Changing a nanobody against Pcc1

The target is the transcription factor Pcc1 from Methanotrichaceae: MRGSAEIAFEVEDPEAVAAALAPEAEDQIQRSHVRIEAVEGAVLLKVESEDLVSLRAALNTWIRLVDIAIKMVKV

The starting binder is a nanobody, numbered sequentially along its chain: QVQLQESGGGSVQPGGSLTLSCAASGYTSLIIITGWFRQAPGKENEGVAAIAIRGGVATYADSVKGRFTISRDNAKDTVYLRMNSLKPEDTAIYYCASLAADFGYHDVELYWGQGTQVTVSS

Here is the predicted structure of the unmutated complex.
């Protein structure tokens, strides 16, 4: 059963956060496809996975990674 | 696990310059972003600058824009903070911190250095 999720993180400079994480998302070789997109006022984390176990694992990792990156990039 | 060592701190007069270094070692992790934070006596910890290691995107606090430059030398696993036009308000302990993940992106951690003192006074 395939799964997907999209999470919005409010941030002042979404383009800086997305640019900082783009190489890591592109290098992803797990069973999940991860995308980071800048929109007005937010960064979107989009995950598509082959199954719910992989989706949960990818979300746990990438939510934490995005949250810390936001804090580092915008002070 | 990642180990970070700051260096380059010291005392300068207002208007002076210093360059801080943050050398990383002990890799079993990919470093994604390295940043500098500072804490002045009686003040809250604040971010100063950060750089994405693979893309080179750099960001700065408003209070240091135009005076500080963050850069990286990936061959030496070192991040630099070049500080020009230093003011007494820049006096603080400066810490580097790195966001790192293992190769499979199973673990994500923020690693901290020990800190280096910067003092700007007449």
């Amino acid at each position: 059963m395939r799964g997907s999720a999209e999470i919005a993180f409010e941030v002042e400079d979404p383009e800086a956060v997305a640019a900082a994480l783009a190489p890591e998302a592109e290098d992803q070789i797990q069973r999940s496809h991860v995308r980071i997109e800048a929109v007005e006022g937010a960064v979107l984390l989009k995950v598509e996975s082959e199954d719910l176990v992989s989706l949960r694992a990818a979300l746990n990792t990438w939510i934490r990674l995005v949250d810390i990156a936001i804090k580092m990039v915008k002070v | 696990q990642v180990q970070l060592q700051e260096s380059g701190g010291g005392s300068v007069q207002p208007g002076g310059s210093l360059t801080l270094s943050c050398a990383a070692s002990g890799y079993t992790s990919l470093i994604i972003i390295t940043g500098w934070f500072r804490q002045a006596p009686g003040k809250e910890n604040e971010g100063v600058a950060a750089i994405a290691i693979r893309g080179g995107v750099a960001t700065y606090a408003d209070s240091v824009k135009g005076r500080f430059t963050i850069s990286r030398d990936n061959a030496k696993d070192t991040v630099y903070l070049r500080m020009n036009s230093l003011k007494p308000e820049d006096t603080a302990i400066y810490y580097c911190a790195s966001l790192a993940a293992d190769f499979g992106y199973h673990d994500v951690e923020l690693y901290w250095g020990q800190g280096t003192q910067v003092t700007v006074s007449s």

All structures and outcomes here are computed, so any gain or loss in binding is a prediction rather than a measurement.

What happens when the nanobody takes R54S in CDR2 and S98F in CDR3? Predicted binding is much weaker. R54 lies against target P23 and forms salt bridges with E24 and D27. Serine keeps the P23 contact and hydrogen-bonds to E24, but it is short and uncharged, and both bridges disappear. F98 finds no lasting contact. Losing the charge pairing is a plausible cause, though the two changes are not tested apart.

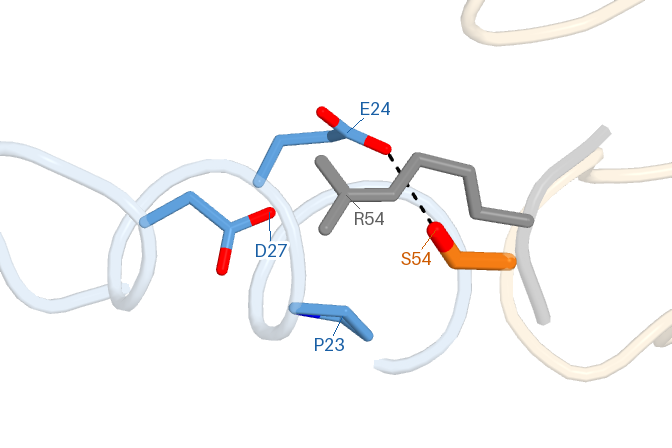
R54S beside target P23, E24 and D27, with the old side chain gray, the new one orange and target residues blue. Each close-up shows one of several predicted models, with close polar atoms joined by dashes; the text follows the consensus of the predictions, so the two can differ.

How does the starting design respond to A52T in CDR2 with L99D and F103L in CDR3? This candidate ranks far worse, and no reliable binding arrangement emerges. Originally, binder A52 rests on target A20 and L99 on target I68 and A69, while F103 has no steady partner. Aspartate would bring a charge to a nonpolar patch, and threonine might crowd A20.

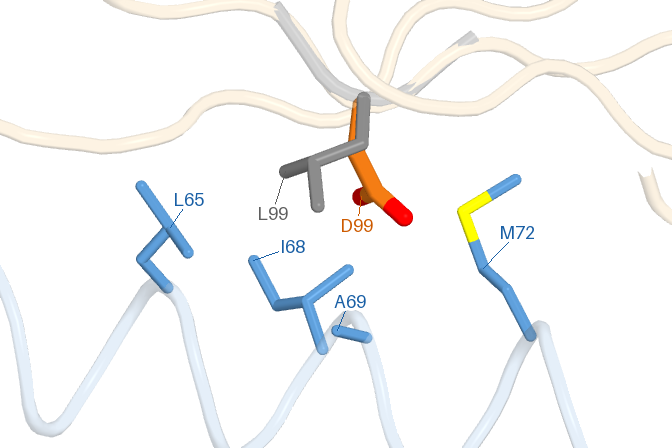
L99D laid onto the earlier pose, near target L65, I68, A69 and M72.

What about T34Y and G35L in CDR1, together with L99I? Predicted binding is greatly reduced, and the nanobody's placement becomes uncertain. Binder T34 and G35 only graze target M72, so larger replacements may disturb the nanobody's own packing. Isoleucine keeps position 99 nonpolar but alters its shape against target I68 and A69.

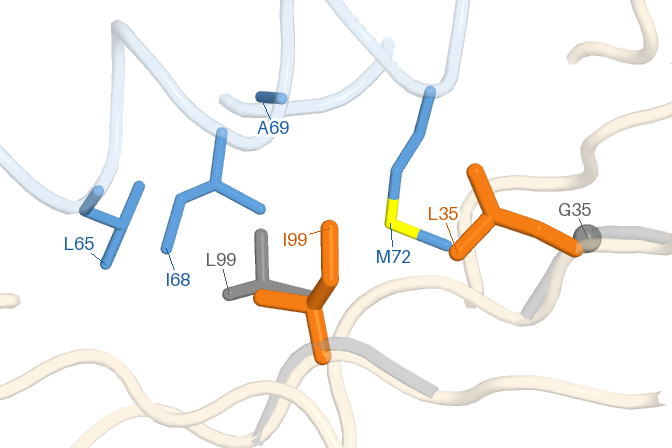
L99I and G35L superimposed on the earlier pose, with target L65, I68, A69 and M72.

What comes of V57D in CDR2 and H106G in CDR3? Predicted binding is improved, and this becomes the working design. Aspartate gives up most of valine's contact with target A19, and position 106 only brushes target T61 before and after. Elsewhere, binder L99 reaches target L65, and F103 settles against W62 and L65. Binder Y105 loses its hydrogen bond to target E24, and R54 and T59 lose some packing. Glycine may let CDR3 fit the helical surface more closely, but neither change can be credited alone.

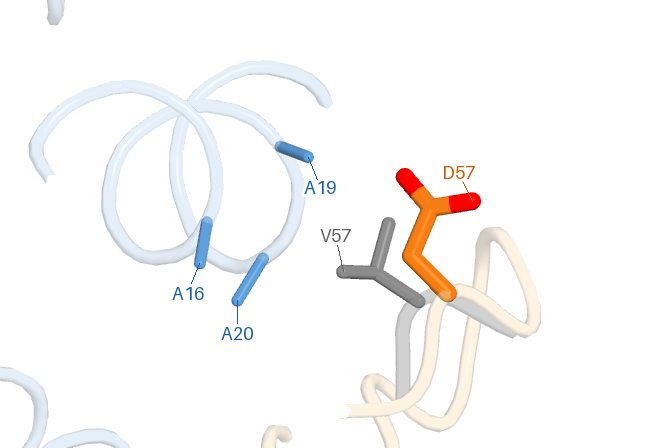
V57D next to target A16, A19 and A20.

How does this working design fare with L30V and T34L in CDR1 and V108M in CDR3? It ranks far worse, with no dependable model of the complex. Binder L30 and T34 hardly meet the target. V108, however, sits against target T61, R64 and L65, and its backbone hydrogen-bonds to R64. A longer methionine could upset that close fit.

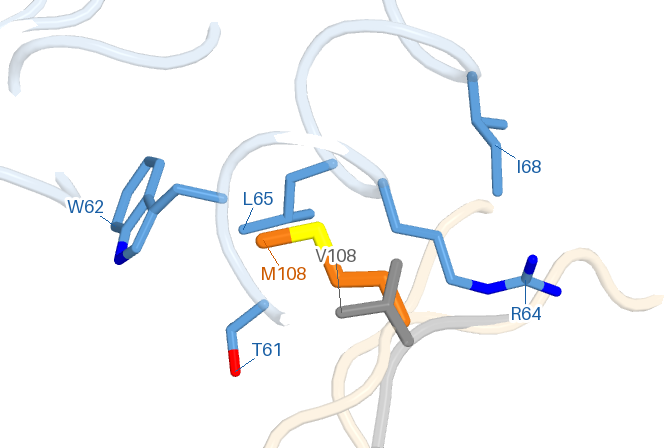
V108M placed on the earlier pose, among target T61, W62, R64, L65 and I68.

And if the changes are I32V and G35Y in CDR1, plus V108D? Predicted binding is far weaker, and the position of the binder is unresolved. Valine shortens a side chain that contacts target E24 and L65, while tyrosine adds bulk where there was none. Aspartate at 108 might seem a partner for target R64, but it would also put a charge beside nonpolar L65.

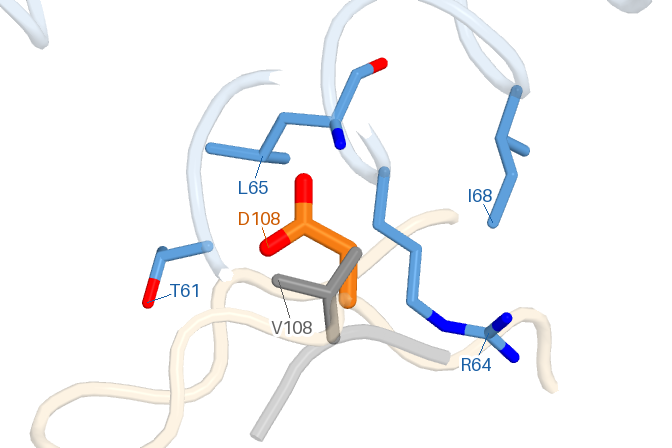
V108D overlaid on the earlier pose, with target T61, R64, L65 and I68.

What do L99I and L110F, both in CDR3, do? The candidate ranks much worse. I99 retains target I68 and A69 but trades L65 for M72, and F110 covers I68 and M72 just as leucine does. Binder F103 gains contact with target E24, while binder E109 loses its salt bridge to R64. These modest shifts do not clearly explain so large a drop, though side-chain shape may matter as much as nonpolar character.

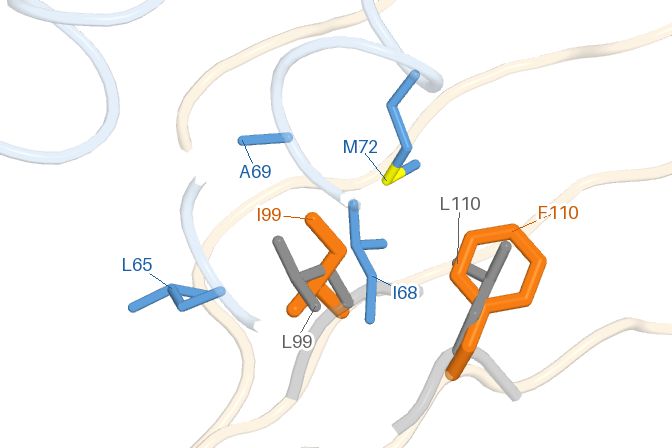
L99I and L110F against target L65, I68, A69 and M72.

What is the effect of G106N and V108Q in CDR3? Predicted binding falls sharply, and no trustworthy pose is found. Glutamine puts a long polar group where valine meets target T61, R64 and L65. Asparagine at 106 may also restrict a bend that glycine allows.

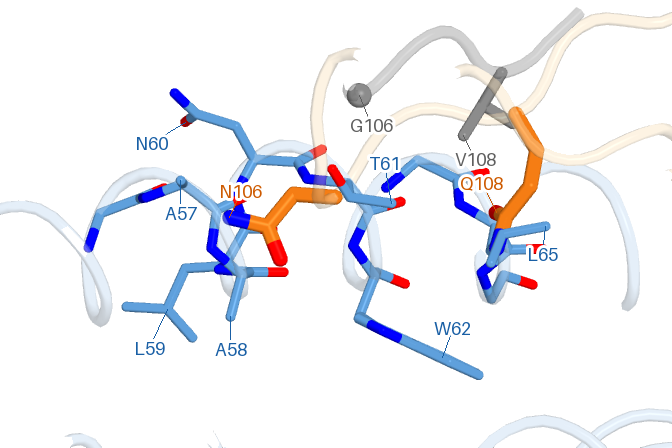
V108Q and G106N laid onto the earlier pose, near target residues including T61, W62, R64 and L65.

Where do G35P and G106V lead? They rank far worse, leaving the docking in doubt. The two binder glycines make only glancing contact, with target M72 and T61 respectively, so lost contacts explain little. Proline and valine both limit backbone freedom, which may distort the binding surface.

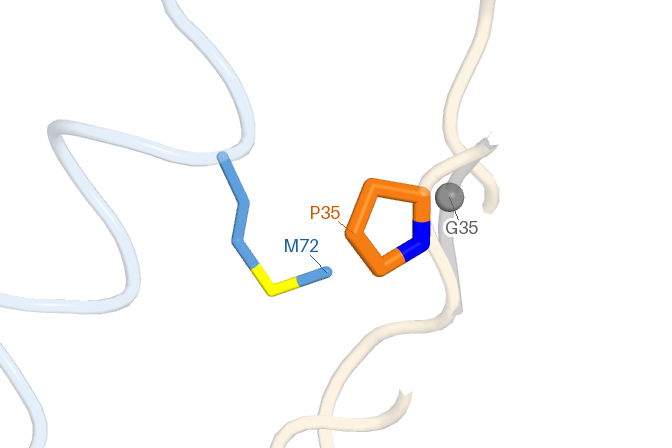
G35P superimposed on the earlier pose, beside target M72.

How do L99K and F103L perform? Predicted binding is much reduced, without a convincing bound structure. Lysine brings a charge to the nonpolar patch of target L65, I68 and A69. Leucine at 103 removes the aromatic ring that lies against target T61, W62 and L65. Either could be costly.

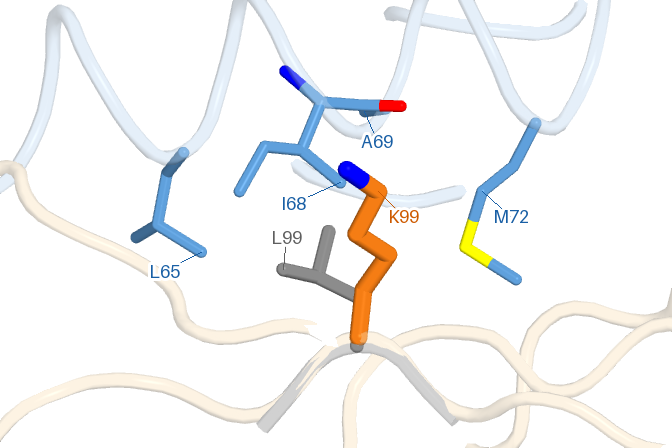
L99K placed on the earlier pose, facing target L65, I68, A69 and M72.

What follows from A52F and L110K? This pair ranks far worse, and the prediction cannot settle on a placement. Binder A52 meets target A20, a pairing of small side chains that probably leaves little room for a ring. Lysine replaces the leucine covering target I68 and M72, neither of which can balance its charge.

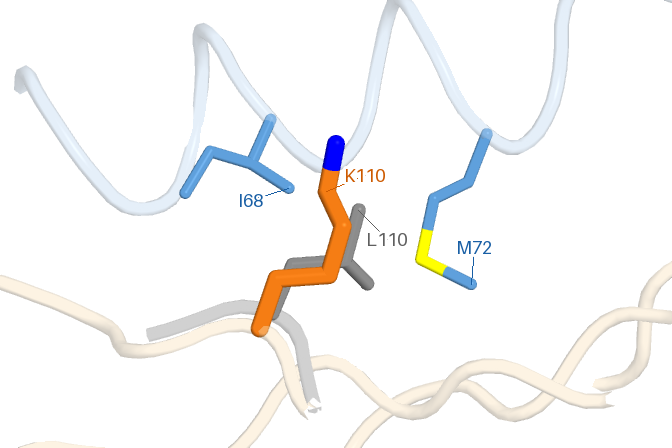
L110K overlaid on the earlier pose, with target I68 and M72.

What if I33A in CDR1 is combined with L99V? Predicted binding is much weaker, and the modelled arrangement is unreliable. Binder I33 spans target A20, A69 and M72, while L99 covers L65, I68 and A69. Shortening both probably leaves gaps over this nonpolar surface.

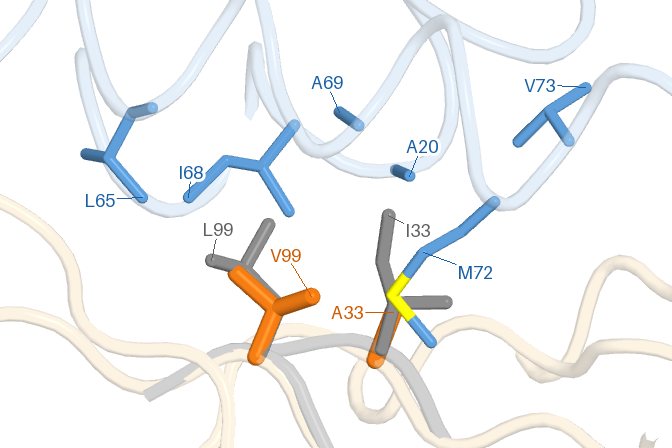
L99V and I33A laid onto the earlier pose, with target A20, L65, I68, A69, M72 and V73.

How does the design change with L30R in CDR1 and G55A and D57V in CDR2? Predicted binding is stronger, and this candidate becomes the working design. Binder A55 adds a methyl group against target A19, and the restored V57 contacts A16 and A19. R30 has no consistent partner. Binder L99 also reaches target M72 and F103 reaches E24, although the salt bridge from E109 to target R64 goes. Better coverage of the target's alanines is a reasonable explanation, but no single change is isolated.

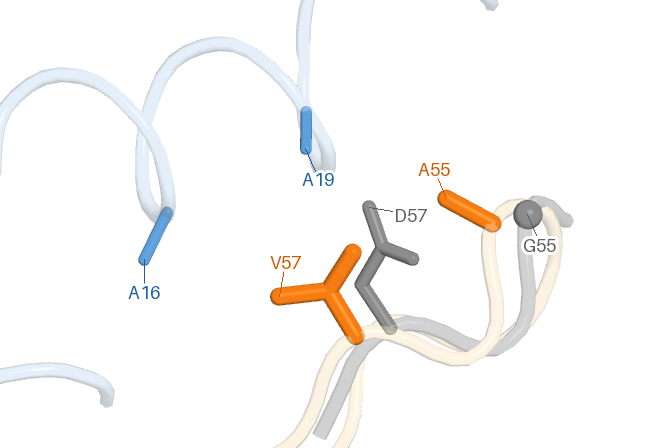
D57V and G55A beside target A16 and A19.

What do I32V and T59R, the latter in CDR2, do to this working design? Predicted binding is essentially unchanged, and they are not kept. V32 holds on to target E24 but loses L65. Binder T59 touches target V73 and hydrogen-bonds to its backbone, whereas arginine forms a salt bridge with target D13 instead. Binder A55 shifts from target A19 to A20 and P23, while I33 loses A20 and L110 loses I68. Gains and losses may simply cancel.

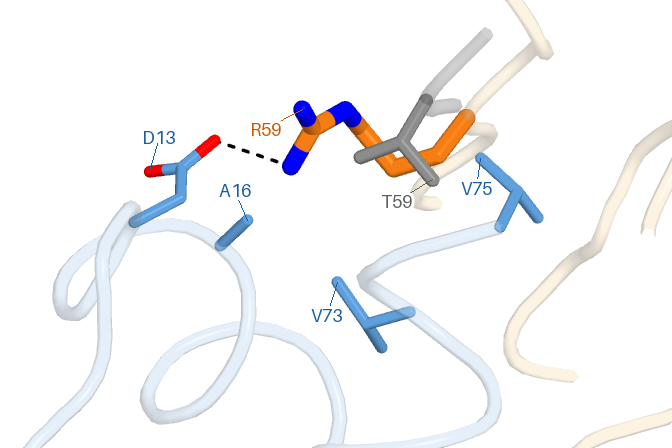
T59R with target D13, A16, V73 and V75.

What about A50K in CDR2 with F103D and V108L? The result ranks far worse, and no credible complex is predicted. Lysine adds length and charge near target M72 and V75. Aspartate removes a ring that contacts target E24, Q28, T61, W62 and L65, and could be repelled by E24. Leucine may fit less well than valine beside target R64 and L65.

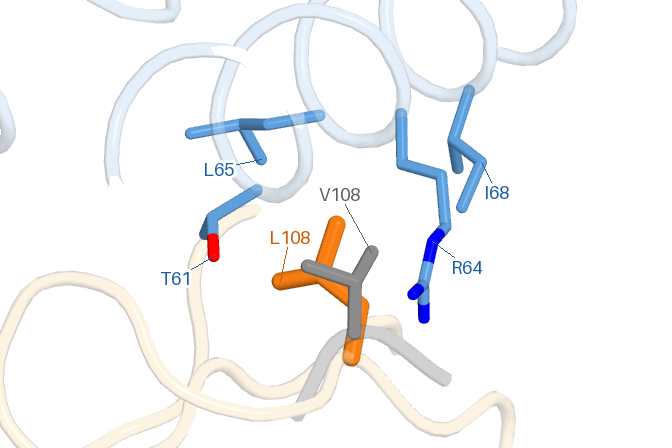
V108L near target T61, R64, L65 and I68.

How do L99A and G106Y compare with the working design? Predicted binding is reduced. Leucine covers target L65, I68, A69 and M72, whereas alanine only skims I68 and M72. Y106 reaches target Q30, and binder R30 forms salt bridges with E24 and D27, but binder I33 and V57 lose contact with A20 and A16 respectively. The new contacts apparently fail to make up for the lost nonpolar packing.

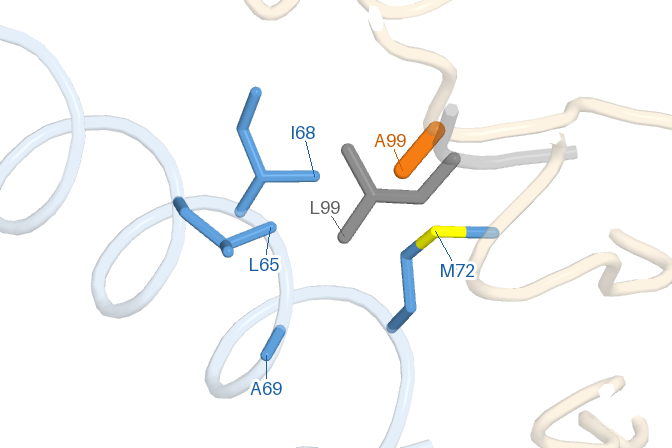
L99A facing target L65, I68, A69 and M72.

The best design overall carries L30R, G55A and H106G, with position 57 back at valine. It ranks far better than the start, and its interface is predicted with confidence: QVQLQESGGGSVQPGGSLTLSCAASGYTSRIIITGWFRQAPGKENEGVAAIAIRAGVATYADSVKGRFTISRDNAKDTVYLRMNSLKPEDTAIYYCASLAADFGYGDVELYWGQGTQVTVSS

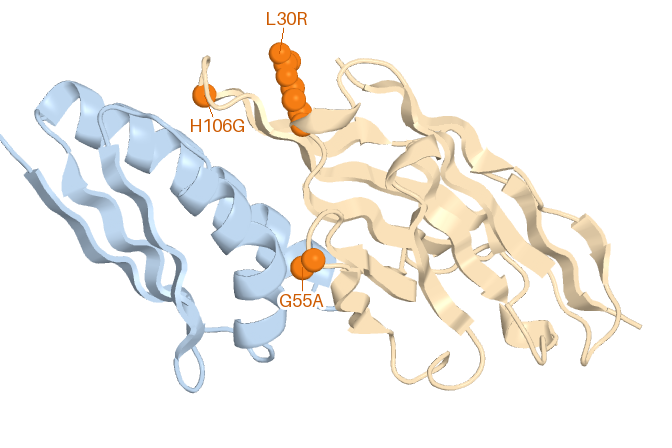
The final complex, with the target pale blue, the binder pale orange and side chains that differ from the start as orange spheres.

What does this target want from a binder? The predictions favor nonpolar coverage of target L65, I68, A69 and M72, supplied by binder I32, I33, L99 and L110. They favor an aromatic F103 against target W62 and L65, and a compact V108 with its backbone bonded to target R64. Small nonpolar side chains at binder 52, 55 and 57 suit target A16, A19 and A20. At the edges, binder R54 pairs with target E24 and D27, and T59 bonds to the backbone of V73, although a candidate with R59 ranks about as well.

The predictions argue against putting charges on the nonpolar patch, shortening the side chains that cover it, or replacing binder G35. Glycine is also present at 106 in both improved designs. Every candidate that replaces L99 or V108 ranks worse, even with a similar side chain. Because changes always come in groups, these are patterns across candidates, and the share due to each residue remains uncertain.